Biochemist: The target is a putative bacterial enzyme: MNPNPRPRPFHQVDVFAGLAYRGNPLAVVLDAQGLDAATMQHFANWTNLSETTFLLPPRDPRADYRVRIFTGSEEFPFAGHPTLGSAHTWLESGGVPKSDGCVVQECAAGLVRIKRDGGRLALPRRP

The starting design is an 81-residue minibinder: VERELSDYEAFFADSNLPELRRFYRKMLRVMRRYGLSPEEKEEAFAYAITLMIAYAGKMSDKEFLEAFEAFVRELAERRRQ

Backbone model:
């Protein structure tokens, strides 16, 4: 065991802010390069939140980042609220989108364009 | 109504899992023993999250707390320089 693992920025984002009983926040690990899937799944289980996301360098040059999305028990290829929360966190942490007007997420479902409209984020309609 | 609780500290302090809240209390006792400043406490909680992310499912509670205390001791010793 390496006692000095590389620090990784970590945030909790309340996607449902403003509700009387706030929903489970999304946990976001902004720099997950080098983590294996089993470790990501175990950590996601420990958060005890609905979802935890892990951001990675994109493989596709059109994407701003790649994301992996975990529940406490399994990985999903895509999920709407984790997508919006991850994009928000990435932008707030200094992410600079490659394209005007959108953030492009790479995930197991492919590339997902997240529209930016006056500082707000929106997903395209579900196909 | 300013909130000072960082995401690192909140992960433990506000967890729905009792064992994580117990870790929080143990970590606070360690940090109090070494007299950490608020900035040093934040650094210690960030280290704790770093360990949890890196070694989830691979580190015992005892190993975690020992590594945490060693890091806190190092922070306290750094301050004397």
């Amino acid at each position: 065991m390496n006692p000095n693992p590389r620090p990784r920025p970590f945030h909790q984002v309340d996607v449902f802010a403003g509700l009387a009983y706030r929903g489970n926040p999304l946990a976001v690990v902004l720099d997950a390069q080098g983590l294996d899937a089993a470790t990501m799944q175990h950590f996601a289980n420990w958060t005890n939140l609905s979802e935890t996301t892990f951001l990675l360098p994109p493989r596709d040059p059109r994407a701003d980042y790649r994301v992996r999305i975990f529940t406490g028990s399994e990985e999903f290829p895509f999920a709407g609220h984790p997508t919006l929360g991850s994009a928000h966190t990435w932008l707030e942490s200094g992410g600079v989108p490659k394209s005007d007007g959108c953030v492009v997420q790479e995930c197991a479902a492919g590339l997902v364009r997240i529209k930016r409209d006056g500082g707000r984020l929106a997903l395209p309609r579900r196909p | 109504v300013e909130r000072e609780l960082s995401d690192y500290e909140a992960f433990f302090a506000d967890s729905n899992l009792p064992e994580l809240r117990r870790f929080y209390r143990k970590m606070l006792r360690v940090m109090r023993r070494y007299g950490l400043s608020p900035e040093e406490k934040e650094e210690a909680f960030a280290y704790a999250i770093t360990l949890m992310i890196a070694y989830a499912g691979k580190m015992s509670d005892k190993e975690f707390l020992e590594a945490f205390e060693a890091f806190v001791r190092e922070l306290a010793e750094r301050r004397r320089q």

How does it sit?

Structural biologist: Its first helix meets the target's strand from Phe10 to Gln12. Its third helix covers the target's proline-rich N-terminal loop and reaches Phe43, on a target helix that also presents Trp46. All structures here are computed, as is every judgment of whether a change helps or harms binding. Each step is compared with the baseline, the best design so far.

Biochemist: What happens with phenylalanine in place of Ile49 and arginine in place of Ala54, both in the binder's third helix?

Structural biologist: The modelled interface deteriorates sharply, and no reliable pose emerges. Ile49 originally rests on the target's Phe10, and Ala54 on its Pro5. Both replacements are bulkier and may crowd the site, but neither can be singled out.

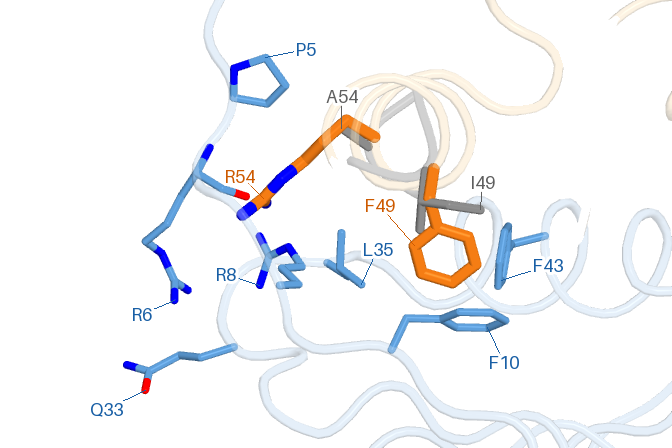
Arginine in place of Ala54 and phenylalanine in place of Ile49, overlaid on the earlier pose near the target's Pro5, Arg8 and Phe10, with old side chains gray, new ones orange and target residues blue. Here and below, any dashes link polar atoms that lie close in one sampled model; some don't hold up in repeat predictions, and the text doesn't count them.

Biochemist: And valine in place of Asp7, in the first helix, with alanine in place of the loop residue Asn16?

Structural biologist: Predicted affinity decreases, and the binder's placement is uncertain. Asp7 hydrogen-bonds to the target's His11 and Gln12, which valine's side chain cannot do. Asn16 only grazes the target's Asn48, though its removal may also matter.

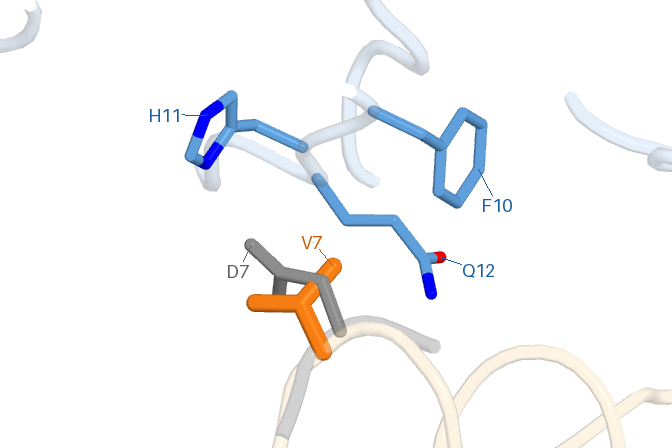
Valine in place of Asp7, overlaid on the earlier pose beside the target's Phe10, His11 and Gln12.

Biochemist: What about isoleucine in place of Leu20, in the second helix, and aspartate in place of Ala54?

Structural biologist: The pair is predicted to stabilize the complex and becomes the baseline. Isoleucine lies against the target's Trp46, as leucine does. Aspartate keeps the contact with the target's Pro5 and adds a salt bridge to its Arg8. That charge pairing plausibly helps, although either substitution could carry the gain.

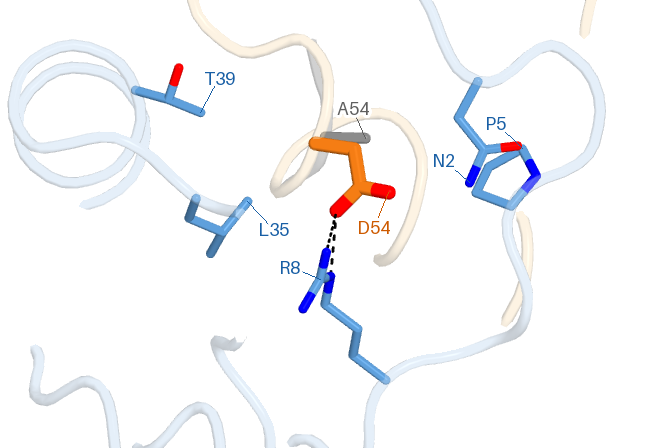
Aspartate in place of Ala54, with the target's Pro5 and Arg8.

Biochemist: Suppose there is proline in place of Asp7 and, in the third helix, phenylalanine in place of Tyr55?

Structural biologist: That is expected to reduce affinity greatly. Proline loses the hydrogen bond to the target's His11 and may distort the first helix. Phenylalanine extends tyrosine's contact with the target's Pro5 to Met1, Asn2 and Pro3, so I suspect the proline more.

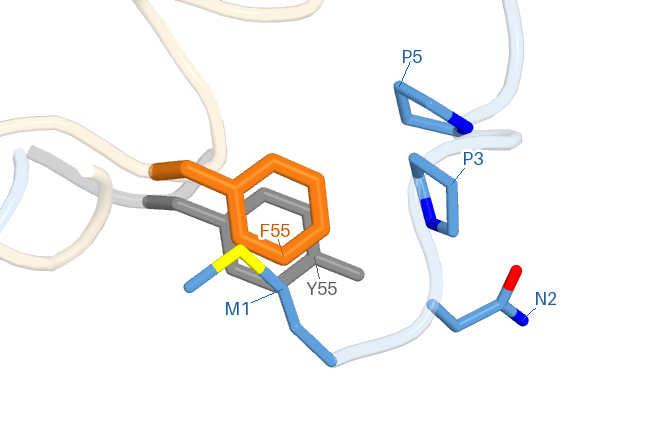
Phenylalanine in place of Tyr55, with the target's Met1, Asn2, Pro3 and Pro5.

Biochemist: How about glutamate in place of Asp54, with serine in place of Asp61 in the fourth helix?

Structural biologist: The modelled interface deteriorates. Glutamate preserves both the salt bridge to the target's Arg8 and the contact with its Pro5, while position 61 stays clear of the target. The binder's Tyr55 slips off Pro5, but the contacts offer no firm explanation.

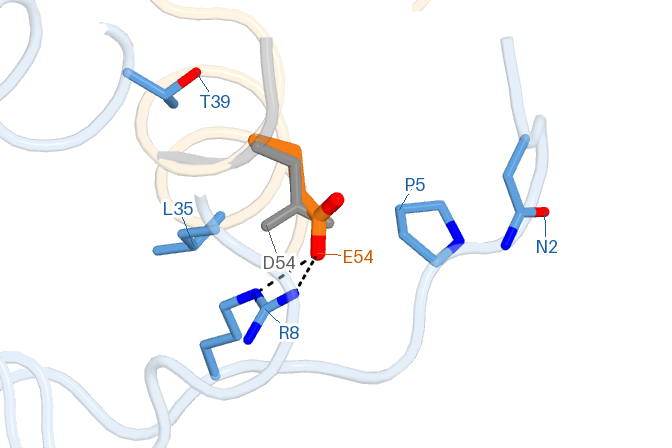
Glutamate in place of Asp54, with the target's Pro5 and Arg8.

Biochemist: In the loop after the third helix, what of leucine in place of Ala56 and histidine in place of Gly57?

Structural biologist: Together they are predicted to destabilize the complex severely. Histidine gains a hydrogen bond to the target's His42, but leucine trades alanine's contact with the target's Phe43 for Trp46. The binder's Met52 also leaves Phe43, and its Lys58 loses a hydrogen bond to the target's Thr39. This turn may need small residues.

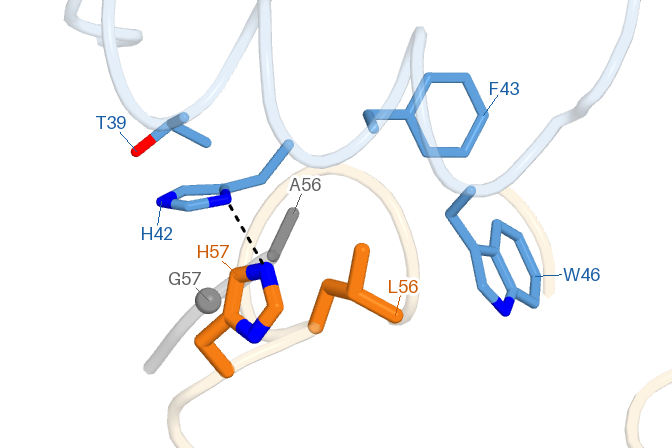
Leucine in place of Ala56 and histidine in place of Gly57, with the target's His42, Phe43 and Trp46.

Biochemist: Take glutamine in place of Phe11, in the first helix, and proline in place of Ile49.

Structural biologist: Predicted affinity decreases steeply, with no trustworthy pose. Both original residues lean on the target's Phe10. Glutamine brings a polar group to that greasy patch, and proline could break the third helix; either might suffice.

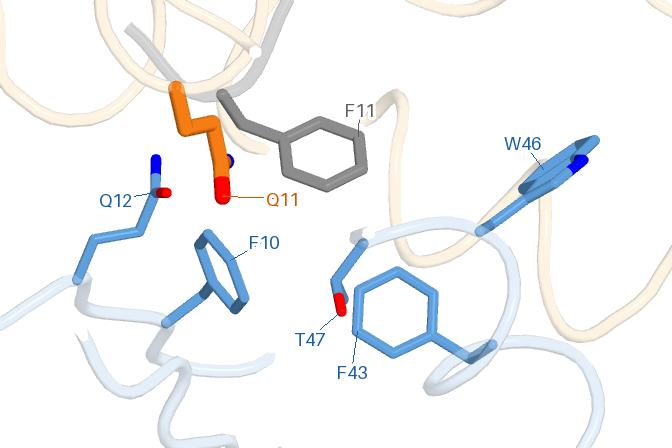
Glutamine in place of Phe11, overlaid on the earlier pose near the target's Phe10, Phe43 and Trp46.

Biochemist: What does arginine in place of Met52, in the third helix, do?

Structural biologist: It is expected to enhance affinity greatly and is carried forward. Like methionine, arginine lies against the target's Phe43 and Trp46, but its flat, positive tip may add a cation–π attraction to an aromatic ring. The binder's Asn16 also gains a hydrogen bond to the backbone of the target's Asn48.

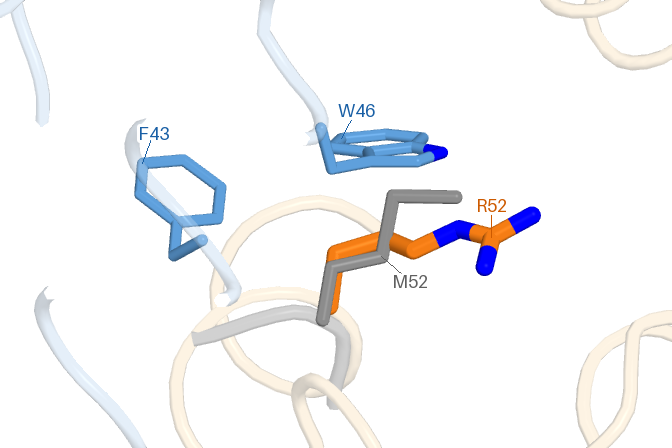
Arginine in place of Met52, with the target's Phe43 and Trp46.

Biochemist: And leucine in place of Ile20, restoring the starting residue?

Structural biologist: The modelled interface deteriorates markedly. Both isomers touch the target's Trp46, so the contact alone doesn't explain it. The binder's Asn16 loses its new hydrogen bond, hinting that isoleucine's branching helps position the neighboring loop.

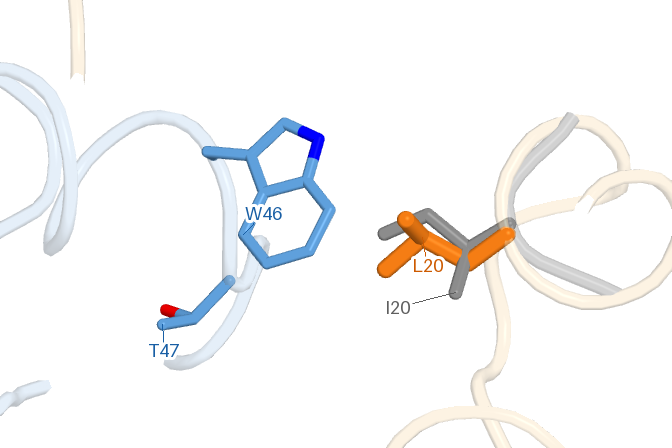
Leucine in place of Ile20, with the target's Trp46 and Thr47.

Biochemist: What about methionine in place of Arg52, with phenylalanine in place of the loop residue Met59?

Structural biologist: This is predicted to destabilize the complex. Methionine still covers the target's Phe43 and Trp46, and phenylalanine reaches its Met1 and Trp46, where Met59 merely brushes Pro3. However, the binder's Asp7 and Asn16 lose hydrogen bonds. The extra packing seemingly fails to compensate for losing arginine.

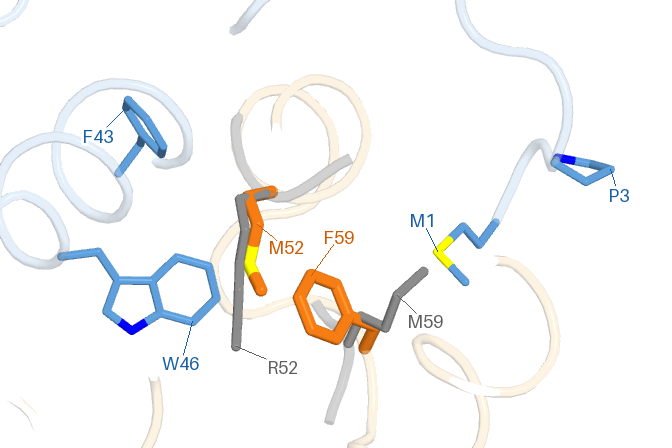
Methionine in place of Arg52 and phenylalanine in place of Met59, with the target's Met1, Phe43 and Trp46.

Biochemist: And glutamine in place of Arg52, alone?

Structural biologist: Predicted affinity decreases. Glutamine meets the same target rings, Phe43 and Trp46, but is shorter and neutral. Polarity alone appears insufficient, which points to arginine's charge or reach.

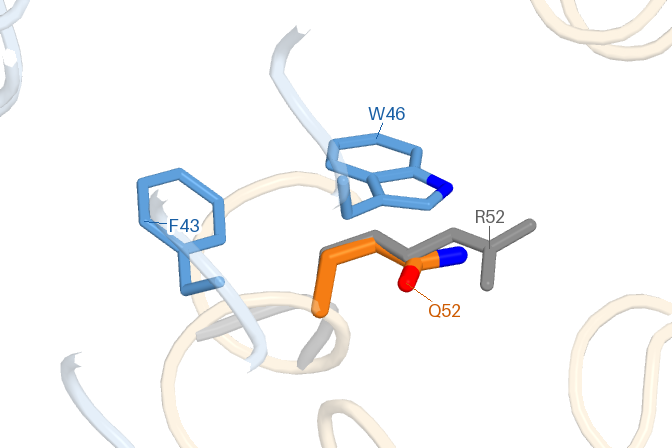
Glutamine in place of Arg52, with the target's Phe43 and Trp46.

Biochemist: How does methionine in place of Arg52 fare with glutamate in place of Ala70, in the fourth helix?

Structural biologist: They are expected to reduce affinity substantially. Methionine keeps the aromatic contacts, but Asn16's hydrogen bond disappears again. Alanine skims the target's Asn2, whereas glutamate finds no stable partner. The result fits a preference for arginine, though glutamate may add its own cost.

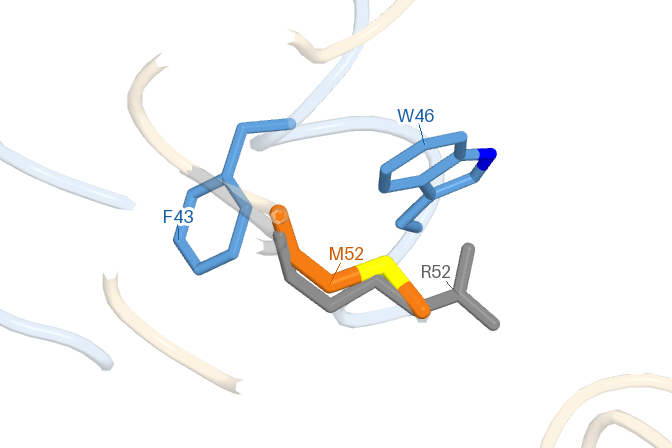
Methionine in place of Arg52, with the target's Phe43 and Trp46.

Biochemist: What about leucine in place of Phe11?

Structural biologist: Predicted affinity is essentially unchanged, and the baseline keeps phenylalanine. Leucine holds on to the target's Phe10, Trp46 and Thr47, exchanging Gln12 for Phe43. Hydrophobic bulk seems to matter here more than aromaticity.

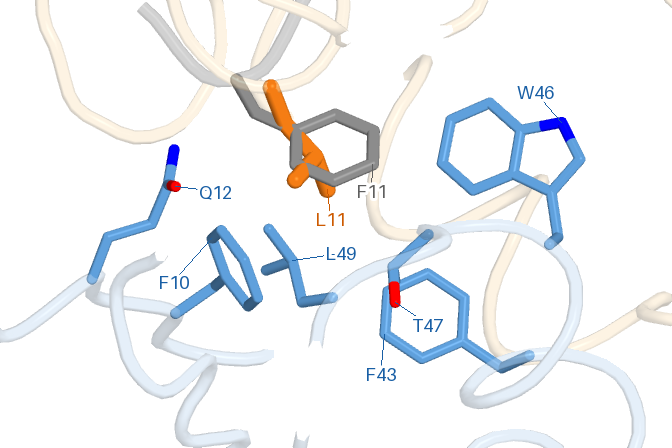
Leucine in place of Phe11, with the target's Phe10, Phe43, Trp46 and Thr47.

Biochemist: And glutamate in place of Asp7?

Structural biologist: The modelled interface deteriorates. Glutamate still hydrogen-bonds to the target's His11 and the backbone of its Gln12, but the packing against Gln12 and the bond from the binder's own backbone are lost. The longer side chain may hold the helix away from the strand.

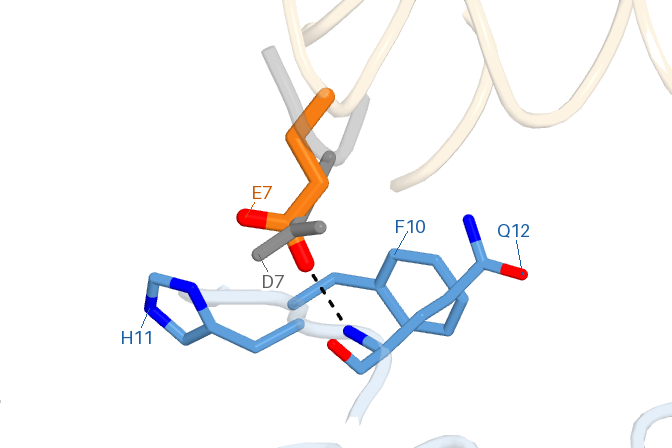
Glutamate in place of Asp7, with the target's Phe10, His11 and Gln12.

Biochemist: What follows from leucine in place of Ile49?

Structural biologist: Predicted affinity increases, making this the baseline. Isoleucine touches the target's Phe10, while leucine spans Phe10 and Phe43, with the binder's Arg52 giving up the latter. The binder's Tyr8 also gains a hydrogen bond to the backbone of the target's Arg8. Branching farther from the backbone probably fits better between the rings.

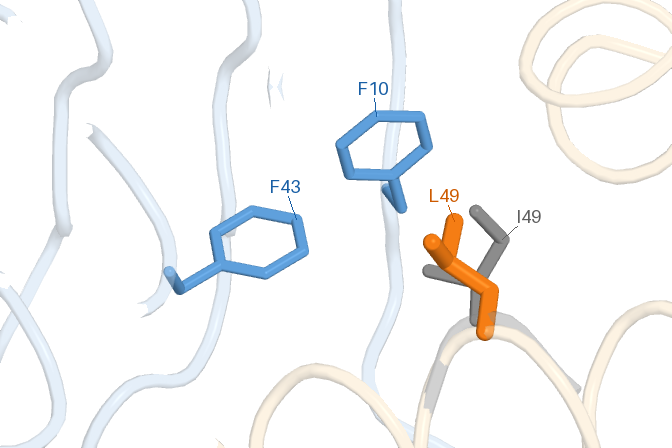
Leucine in place of Ile49, with the target's Phe10 and Phe43.

Biochemist: And arginine in place of Leu17 with leucine in place of Met59, both in loops?

Structural biologist: The modelled interface improves, and both substitutions join the baseline. Arginine retains leucine's contact with the target's Asn48 and adds a hydrogen bond to the backbone of its Trp46, suiting a long donor side chain. Leu59 stays on the target's Met1 but leaves Pro3. Their separate contributions are unknown.

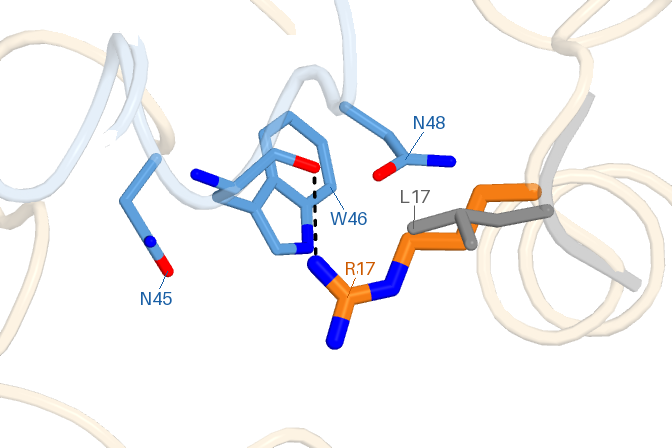
Arginine in place of Leu17, with the target's Asn45, Trp46 and Asn48.

Biochemist: What about methionine in place of Phe12, in the first helix, and leucine in place of Ile53, in the third?

Structural biologist: The combination is predicted to destabilize the complex strongly. Methionine loses phenylalanine's faint contact with the target's Trp46. Leucine keeps the target's Val29 and Phe43 but swaps its Leu35 for Arg8, and the binder's Tyr8 and Asn16 lose hydrogen bonds. Either a poorer fit in that hydrophobic pocket or disturbed packing within the binder could be responsible.

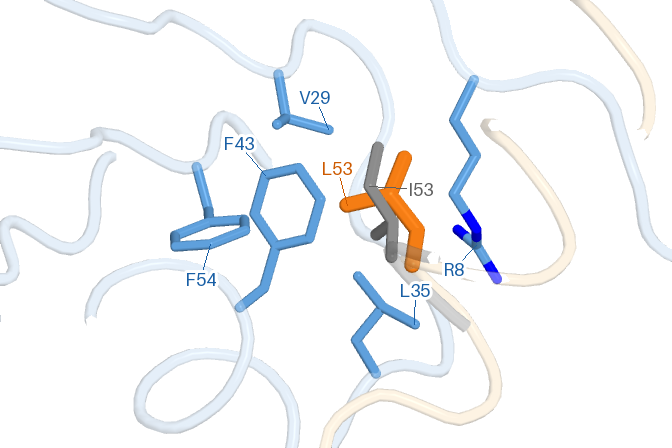
Leucine in place of Ile53, with the target's Arg8, Val29, Leu35 and Phe43.

Biochemist: Which design comes out best?

Structural biologist: The one carrying Arg17, Ile20, Leu49, Arg52, Asp54 and Leu59. Its interface is confidently modelled, and its predicted affinity is far above the starting design's: VERELSDYEAFFADSNRPEIRRFYRKMLRVMRRYGLSPEEKEEAFAYALTLRIDYAGKLSDKEFLEAFEAFVRELAERRRQ

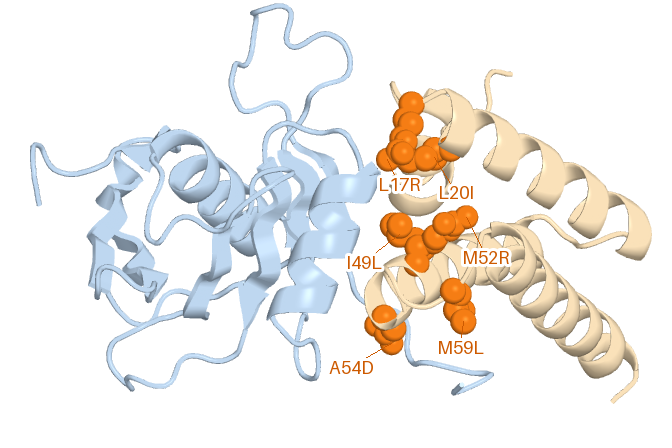
The whole final complex, target pale blue and binder pale orange, with side chains that differ from the start as orange spheres.

Biochemist: So what does this target want from a binder?

Structural biologist: The predictions favor hydrophobic cover for the target's Phe10, Phe43 and Trp46: phenylalanine or leucine at binder position 11, leucine at 49 and isoleucine at 20. Arginine suits position 52, against Trp46, and aspartate suits 7, beside the target's His11. Less certainly, since these positions only change in pairs, they favor Ile53 in the hydrophobic pocket, Asp54 opposite the target's Arg8, and Asn16 and Arg17 bonding to the target's backbone.

They argue against leucine at 20, glutamine or methionine at 52, and glutamate at 7. Paired substitutions also caution against proline in the interface helices and added bulk at 56 and 57.